Q: The target is the ribonuclease P protein component from Clostridium acetobutylicum, and the binder is a nanobody.

Target sequence: MKENRIRKNAEFRRVYRKGKSFSNRLLVLYVYKNYILKDINRIGISVSKKVGKSVVRSRVKRLIGESYRLNSSNLKKGHDFVIIARTACNGKRYSDIEDSIKNLFNKAGLVIYDEKNIT

Starting nanobody: QVQLVETGGGLVQPGGSLRLSCTASGFIDDALKYTWYRQAPGKQRELVAVIIPVFGDINYTDSVRGRFTISRDNTKNMVYLQMNSLKPEDTAVYYCNVNSSDSWGQGTQVTVSS

Here is the predicted structure of the unmutated complex.
């Protein structure tokens, strides 16, 4: 899980240009199917400068990353994600971010309800 | 949710120009994806242009690149499509969309006829 970050600008661009998008009040999610890396998911996280100052943006990015890490084991594999924090994320608690992420993955149809894929 | 109204369509001769406007209501910001689509009679709705303001990213389908320009007015919550050098194959109903919403406007008809 920890090694599955998107960091290169070209990879972010591929995801948000070609991927499907989903949004709620706090976050935007882009989903792009990766036909090469079929057994993993990767995630890129962006926090708009309009969310706040550097310390606020760093906190928001950390909350998104942690919520994804703790809530990604039951997602369909083989996708690249980009998550963008909207301005409403400023001052939100972990539970608010977690609810938002779960809502987006559910909207995207990516949640697996069968526990057999965990092992 | 965001409601959308498209305006600015009309009848124009080949080589002419039109400027389409999309007025969005509701809560929108720089993190959302703004898209123009078009649908010609008997054809599937196709992507024309997209802007994603937070990344400063703009892209076009190949058939309109260099002729159409998408832009956004942050002060008015408006998205525009400037269409130059229009061709008969650009004839379609044009729709704008925010972030792949299932909520579509009625669209605006563009007809390019000699």
């Amino acid at each position: 899980m920890k090694e599955n970050r998107i960091r290169k600008n070209a990879e972010f661009r591929r995801v948000y240009r070609k991927g499907k998008s989903f949004s709620n009040r706090l976050l935007v999610l882009y989903v792009y199917k990766n036909y090469i890396l079929k057994d993993i998911n990767r995630i890129g996280i962006s926090v708009s400068k309009k969310v706040g100052k550097s310390v606020v943006r760093s906190r928001v990015k950390r909350l998104i990353g942690e919520s994804y890490r703790l809530n990604s084991s039951n997602l369909k594999k083989g996708h690249d994600f980009v998550i963008i924090a909207r301005t409403a994320c400023n001052g939100k608690r972990y539970s608010d971010i977690e609810d938002s992420i779960k809502n987006l993955f559910n909207k995207a149809g990516l949640v697996i309800y069968d526990e057999k894929n965990i092992t | 949710q965001v409601q959308l109204v498209e305006t600015g369509g009309g009848l124009v001769q080949p080589g002419g120009s039109l400027r389409l406007s999309c007025t969005a209501s509701g809560f929108i910001d720089d993190a959302l994806k703004y898209t123009w689509y078009r649908q010609a009679p008997g054809k599937q709705r196709e992507l024309v242009a997209v802007i994603i303001p937070v990344f400063g990213d703009i892209n076009y389908t190949d058939s309109v690149r260099g002729r159409f320009t998408i832009s956004r007015d942050n002060t008015k919550n408006m998205v525009y499509l400037q269409m130059n050098s229009l061709k008969p194959e650009d004839t379609a109903v044009y729709y704008c969309n925010v972030n792949s919403s299932d909520s579509w406007g009625q669209g605006t008809q563009v007809t390019v006829s000699s």

How does the starting design sit, and what is the evidence?

A: Every structure and binding effect here is a prediction from computer-built interfaces, with nothing measured. Numbering is sequential along each chain and follows no antibody scheme.

In the binder's CDR1 loop, Asp29 and Asp30 form salt bridges with target Arg86 and Lys50, respectively. Binder Phe27 also leans on that arginine, while Ala31 meets target Ile84 and Lys33 meets target Tyr30. In CDR2, Phe55 lies between the target's helical Tyr16 and its strand residues Ser46, Val82 and Ile84, and Val54 touches target Ser48 and Ile84. Binder Ile52 and Asp57 both rest against target Tyr16, with Asp57 also forming a salt bridge to target Arg17. From CDR3, Asn99 hydrogen-bonds to target Ser23.

Q: All swaps are in the binder. What does Phe27→Leu/Asp30→Ser/Ile52→Val do?

A: It is predicted to be severely damaging compared with the start. The mutant has no reliable placement, so its contacts are unknown. Losing the ring beside target Arg86 and the charge facing target Lys50 could matter, but the swaps cannot be judged separately here.

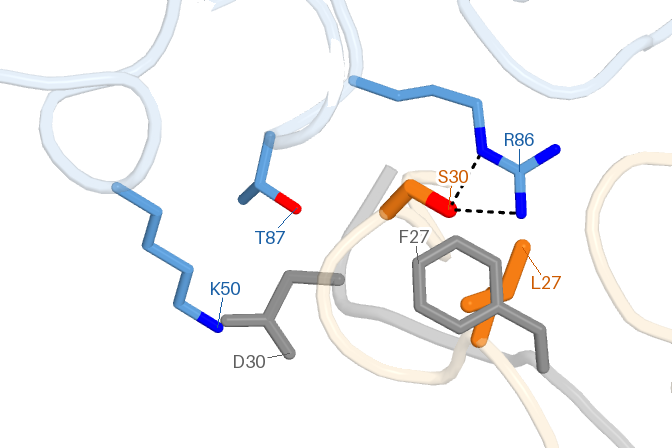
Asp30→Ser and Phe27→Leu, with old side chains in gray, new ones in orange, and target Lys50, Arg86 and Thr87 in blue. Dashes in these pictures mark polar contacts in a single prediction; the text follows the consensus of the predictions, so the two can differ.

Q: What about Asp29→Thr/Leu32→Ile/Ile52→Val?

A: The modelled interface deteriorates sharply, and no convincing pose emerges. Threonine cannot reproduce the salt bridge to target Arg86, which is one possible cause. The mutant also reshapes binder Leu32, which only grazes target Val28, Tyr30 and Arg86, and shortens the side chain facing target Tyr16.

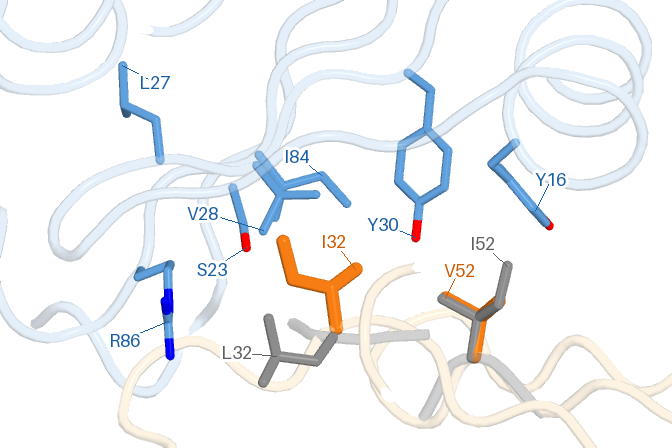
Leu32→Ile and Ile52→Val laid onto the earlier pose, near target Tyr16, Val28, Tyr30 and Arg86.

Q: How does Ile52→Pro fare alone?

A: It is predicted to be tolerated, with no gain, and is not kept. Proline gives up the contact with target Tyr16, but neighbouring binder Pro53 takes it up, and the backbones of binder Ala31 and Lys33 hydrogen-bond to target Tyr30. Meanwhile binder Asp30 loses its salt bridge, Val54 leaves target Ser48, and Phe55 leaves target Tyr16. Gains and losses seem to cancel.

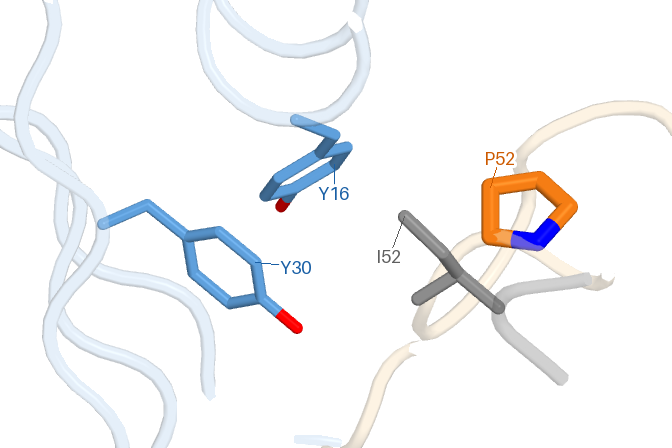
Ile52→Pro with target Tyr16 and Tyr30.

Q: And Phe27→Asp/Phe55→Tyr/Ile58→Asp?

A: This mutant is predicted to weaken binding greatly, and its position on the target is uncertain. Acids replace the ring against target Arg86 and an isoleucine that just brushes target Arg17. Tyrosine adds a hydroxyl near target Val82 and Ile84, where burying a polar group could be costly. Any of these might contribute.

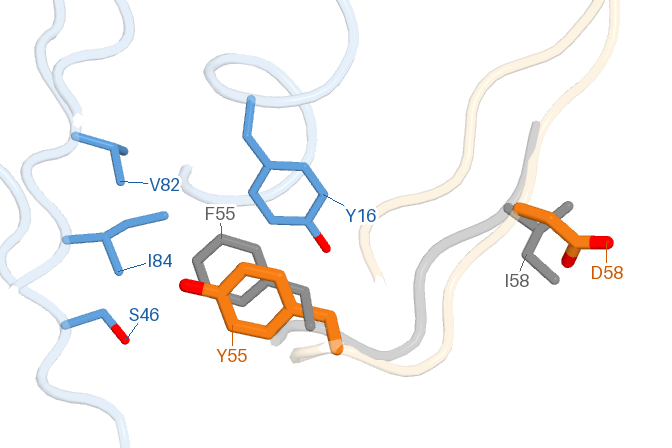
Phe55→Tyr and Ile58→Asp laid onto the earlier pose, with target Tyr16, Ser46, Val82 and Ile84.

Q: What happens with Asp57→Glu?

A: The modelled interface is about as good as before, so the start remains the best design so far. The longer acid preserves the salt bridge to target Arg17 and the contact with Tyr16, and now also lies against the arginine. Binder Asn99 gains a hydrogen bond to target Ser21, without evident benefit.

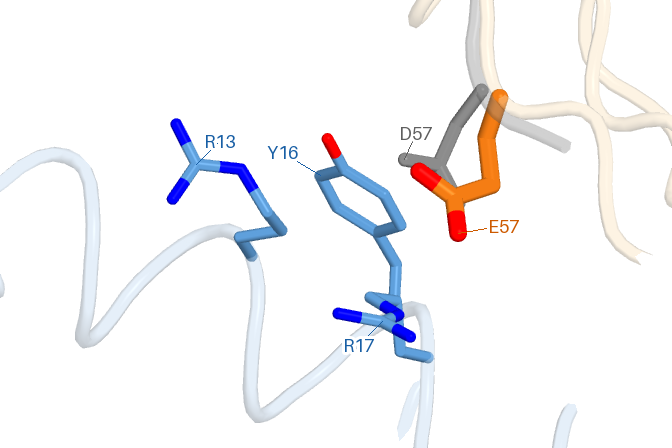
Asp57→Glu beside target Arg13, Tyr16 and Arg17.

Q: And in the combination Asp29→Glu/Leu32→Ile/Asp57→Glu?

A: That is predicted to be highly damaging, leaving no trustworthy pose. Since Asp57→Glu is predicted to be neutral alone, suspicion falls on the CDR1 swaps. Glutamate may carry its charge too far to meet target Arg86 well, or isoleucine's branching near the backbone may disturb the loop.

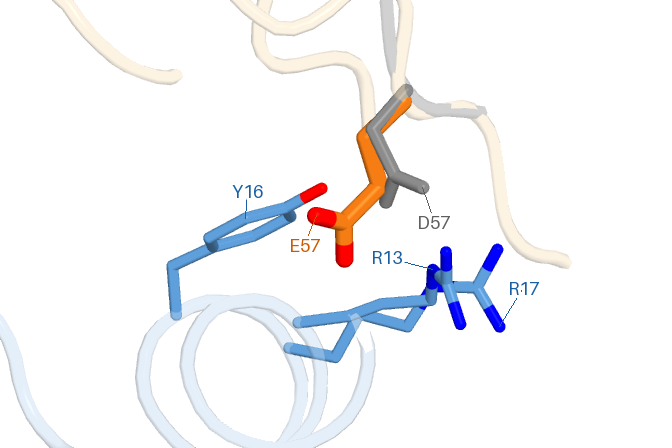
Asp57→Glu laid onto the earlier pose, near target Arg13, Tyr16 and Arg17.

Q: What does Ile28→Arg do?

A: Binding is predicted to weaken drastically. Contacts do not explain this, because binder Ile28 has no consistent partner on the target and the mutant cannot be placed reliably. The isoleucine may support the shape of CDR1, or a positive charge may be unwelcome near target Arg86.

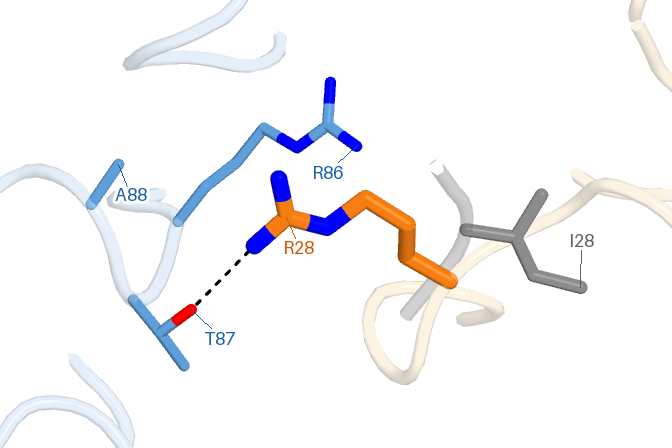
Ile28→Arg with target Arg86, Thr87 and Ala88.

Q: How about Ile28→Arg/Phe55→Leu/Asn99→Gly?

A: The modelled interface deteriorates severely, with no dependable pose. Ile28→Arg could account for that by itself. The mutant therefore says little about removing the ring beside target Tyr16 and Ile84, or the side chain that bonds to target Ser23.

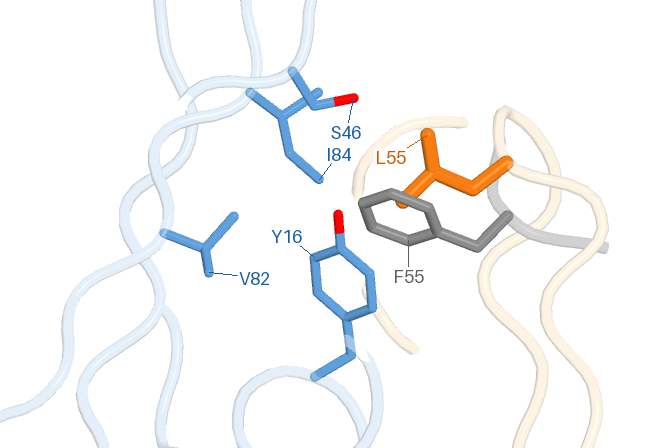
Phe55→Leu among target Tyr16, Ser46, Val82 and Ile84.

Q: What is the effect of Phe27→Ser?

A: It is predicted to weaken binding. Phenylalanine rests against Arg86 in a target loop, whereas serine makes no lasting contact. An aromatic face offers a broad surface to an arginine, and the small hydroxyl side chain probably cannot replace it.

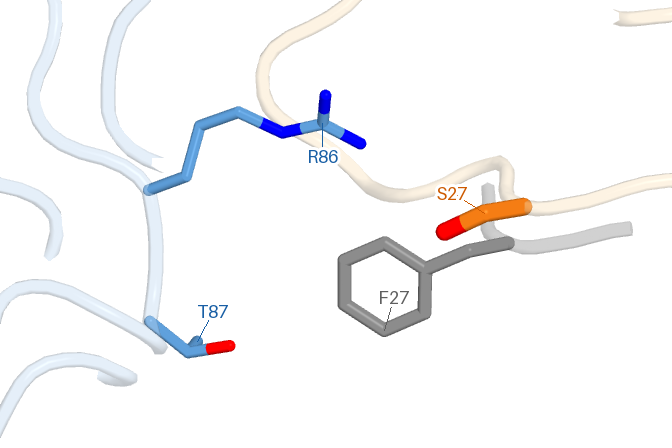
Phe27→Ser near target Arg86 and Thr87.

Q: And Ala31→Lys?

A: This swap is predicted to be tolerated, but not advantageous, so alanine stays. Lysine retains the contact with target Ile84, reaches target Ala85 and Arg86, and bonds through its backbone to target Tyr30. Binder Asn99 and Ser100 gain hydrogen bonds to target Ser21, but Val54 and Phe55 lose target Ser48 and Ser46, respectively. The longer side chain apparently fits at some cost to CDR2.

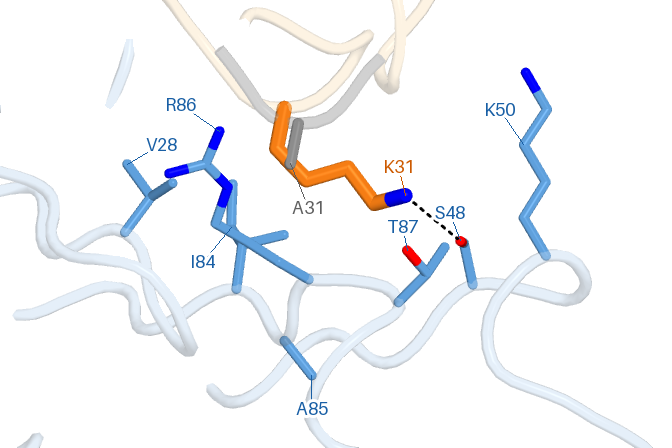
Ala31→Lys with target residues including Ile84, Ala85 and Arg86.

Q: What comes of Asp30→Asn/Ile52→Val/Phe55→Ile?

A: Predicted binding is far weaker, and the pose is unresolved. Asparagine lacks the charge that pairs with target Lys50, and both CDR2 swaps shrink side chains that touch target Tyr16. Lost attraction and poorer filling are plausible causes, though neither is isolated.

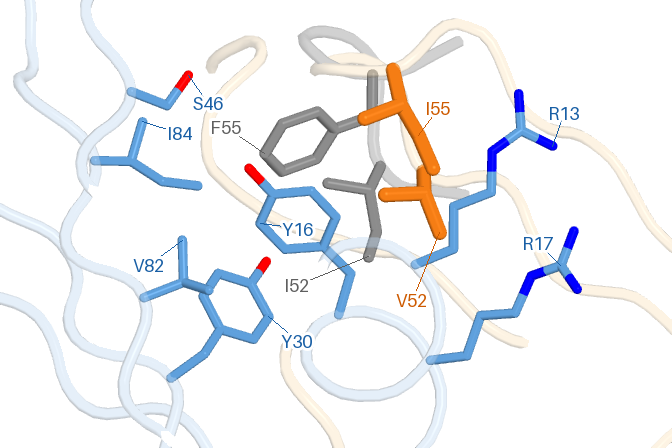
Phe55→Ile and Ile52→Val near target Tyr16, Tyr30, Val82 and Ile84.

Q: How does Lys33→Ile turn out?

A: It is predicted to be very damaging. Lysine lies against Tyr30 on a target strand, while the mutant finds no well-defined placement. A short, branched hydrocarbon may be a poor substitute where reach or a polar end is needed.

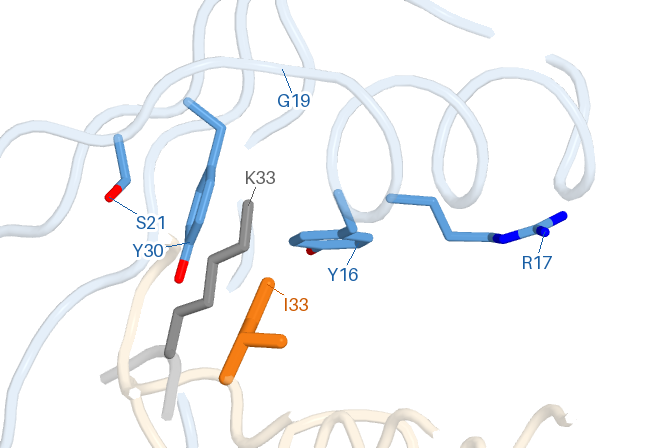
Lys33→Ile with target Tyr16, Arg17, Gly19, Ser21 and Tyr30.

Q: And Lys33→His?

A: The modelled interface holds level, and the swap is not carried forward. Histidine stays against target Tyr30 and adds a hydrogen bond to it, while binder Ala31 picks up target Arg86. This suggests that a polar side chain can serve here without a full positive charge.

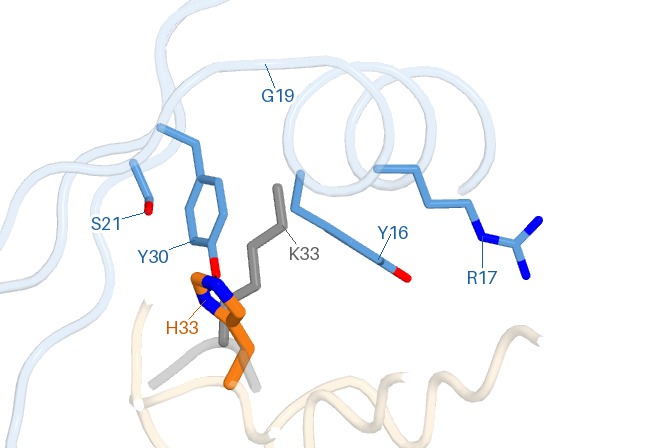
Lys33→His near target Tyr16, Ser21 and Tyr30.

Q: What about Asp29→Ser?

A: It is predicted to weaken binding greatly, with no credible pose remaining. Serine cannot form the salt bridge to target Arg86, and this lone swap suggests that the aspartate is an important anchor. That fits the earlier mutants carrying threonine or glutamate here, if both charge and length matter.

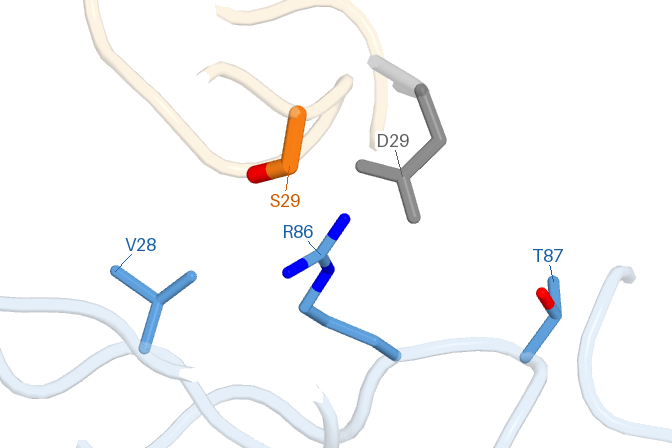
Asp29→Ser with target Val28, Arg86 and Thr87.

Q: What does Asp57→Tyr do?

A: It is predicted to be tolerated, leaving the best design so far unchanged. Tyrosine lies against target Tyr16 and Arg17 but forfeits the salt bridge. Binder Asn99 gains contact with target Ser21, while Val54 and Phe55 slip away from target Ser48 and Ser46. The charge at this position seems replaceable, perhaps by the ring's broad surface.

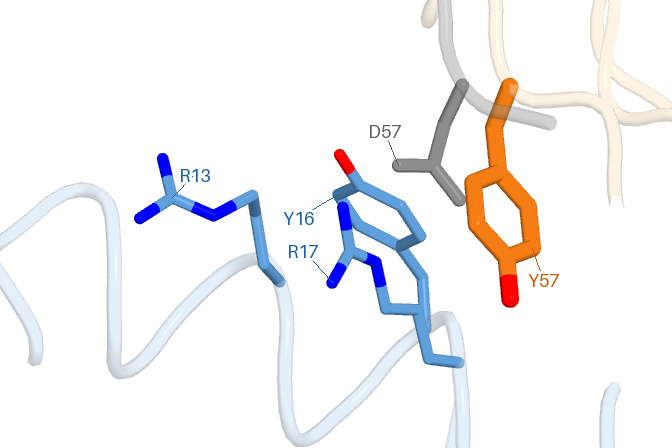
Asp57→Tyr beside target Arg13, Tyr16 and Arg17.

Q: What happens with Lys33→Arg?

A: It is predicted to strengthen binding, and this mutant becomes the best design so far. Arginine keeps the contact with target Tyr30 and adds hydrogen bonds to target Ser21 and to the backbone of target Tyr16, Arg17 and Gly19, where a helix gives way to a loop. Its guanidinium group donates hydrogen bonds in several directions, which probably suits the exposed carbonyls there better than lysine or histidine can. Isoleucine's side chain donates none.

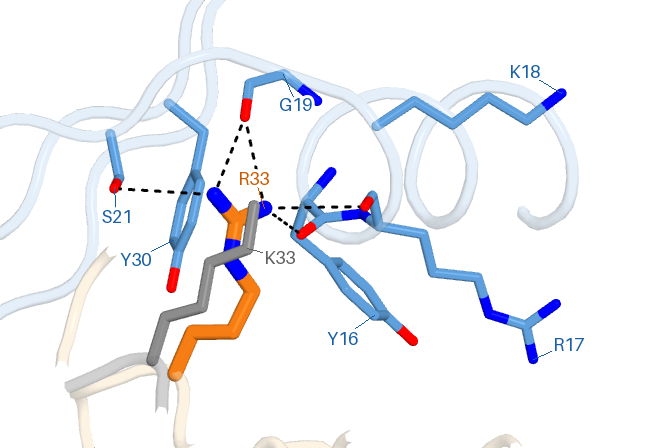
Lys33→Arg with target Tyr16, Arg17, Gly19, Ser21 and Tyr30.

Q: With Arg33 in place, what does Ile52→Val do?

A: The modelled interface improves, and valine is kept alongside Arg33. Isoleucine and valine both touch target Tyr16, so the contacts do not explain the gain. The same swap appears in three earlier mutants predicted to be severely damaging. Their other swaps may be responsible, or valine's benefit may depend on Arg33.

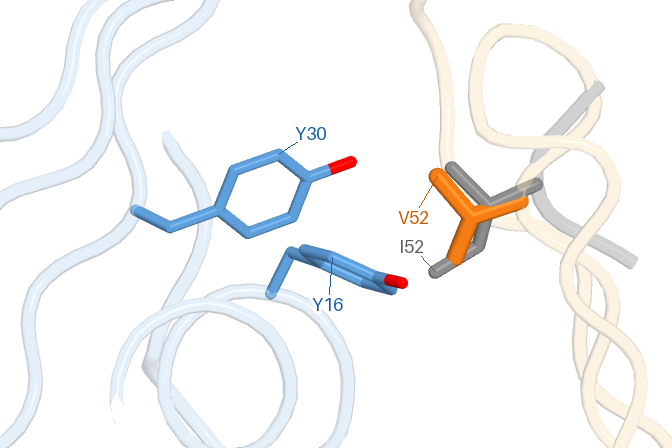
Ile52→Val beside target Tyr16 and Tyr30.

Q: On that background, how does Ile28→Val/Leu32→Gly/Ser100→Asn fare?

A: It is predicted to be damaging and is dropped. Binder position 28 still has no regular partner. Glycine retains only a faint touch on target Tyr30, where leucine also skims Ser23, Val28 and Arg86. In CDR3, Asn100 meets target Ser21 more loosely than serine does, and Asn99 loses its hydrogen bond to target Ser23. Thinner coverage of the target's strands may be the cause.

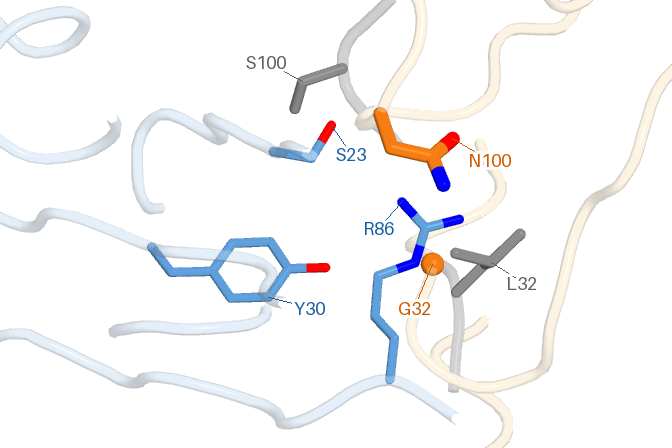
Ser100→Asn and Leu32→Gly, with the old binder laid onto the new pose, near target Ser23, Tyr30 and Arg86.

Q: And Leu32→Phe/Asn99→Met/Ser100→Asp?

A: This mutant is predicted to be advantageous, and all three swaps are kept. Phe32 settles against target Val28 and Arg86, which leucine only grazes. Met99 gives up asparagine's side-chain hydrogen bonding to target Ser21 and Ser23, but bonds to Ser21 through its backbone and lies against target Ser21 and Tyr30. Asp100 turns a simple contact with target Ser21 into hydrogen bonds to its backbone and side chain. Binder Ala31 also reaches target Val28, and Asp57 hydrogen-bonds to target Tyr16. Fuller coverage of the strands may explain the gain, but no single swap can be credited.

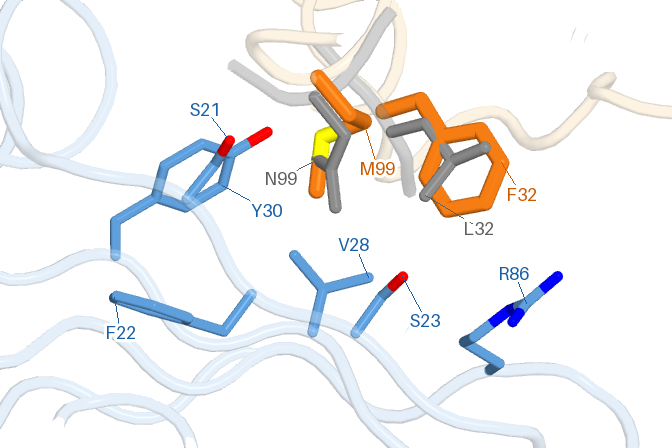
Asn99→Met and Leu32→Phe with target Ser21, Ser23, Val28, Tyr30 and Arg86.

Q: Which design is best overall?

A: The one carrying Leu32→Phe/Lys33→Arg/Ile52→Val/Asn99→Met/Ser100→Asp. It is predicted to bind far better than the start, and its interface is modelled with confidence.

Final sequence: QVQLVETGGGLVQPGGSLRLSCTASGFIDDAFRYTWYRQAPGKQRELVAVIVPVFGDINYTDSVRGRFTISRDNTKNMVYLQMNSLKPEDTAVYYCNVMDSDSWGQGTQVTVSS

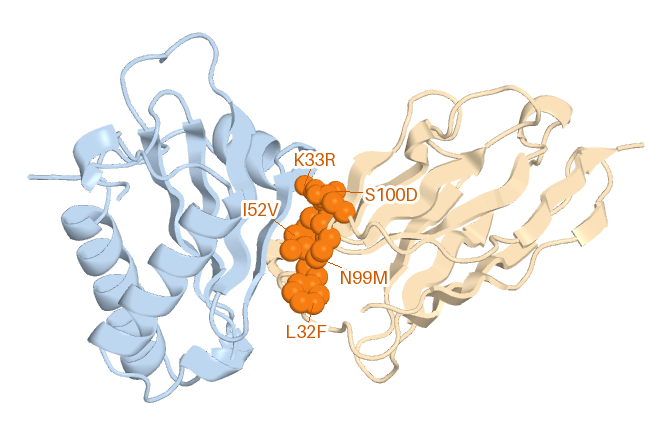
The final complex, with the target in pale blue, the binder in pale orange and the side chains that differ from the start as orange spheres.

Q: What does this target want from a binder?

A: The predictions favor acids in CDR1 facing the target's basic residues: Asp29 for target Arg86 and, on less direct evidence, Asp30 for target Lys50. They favor arginine at binder position 33, bonding to the backbone at the end of the target's helix. In CDR2, the preferred design covers target Tyr16 and Ile84 with hydrophobic Val52, Val54 and Phe55, though the last two are never swapped alone. Along the target's strands, aromatic Phe32, hydrophobic Met99 and hydrogen-bonding Asp100 of the binder are favored as a set. Binder positions 31 and 57 appear more permissive.

The predictions argue against serine at binder position 29, arginine at 28 and isoleucine at 33. They also disfavor serine at 27, although Phe27 is not among the final design's main contacts. Replacing binder Phe55 or trimming position 32 to glycine calls for caution, with the caveat that those changes appear only alongside other swaps.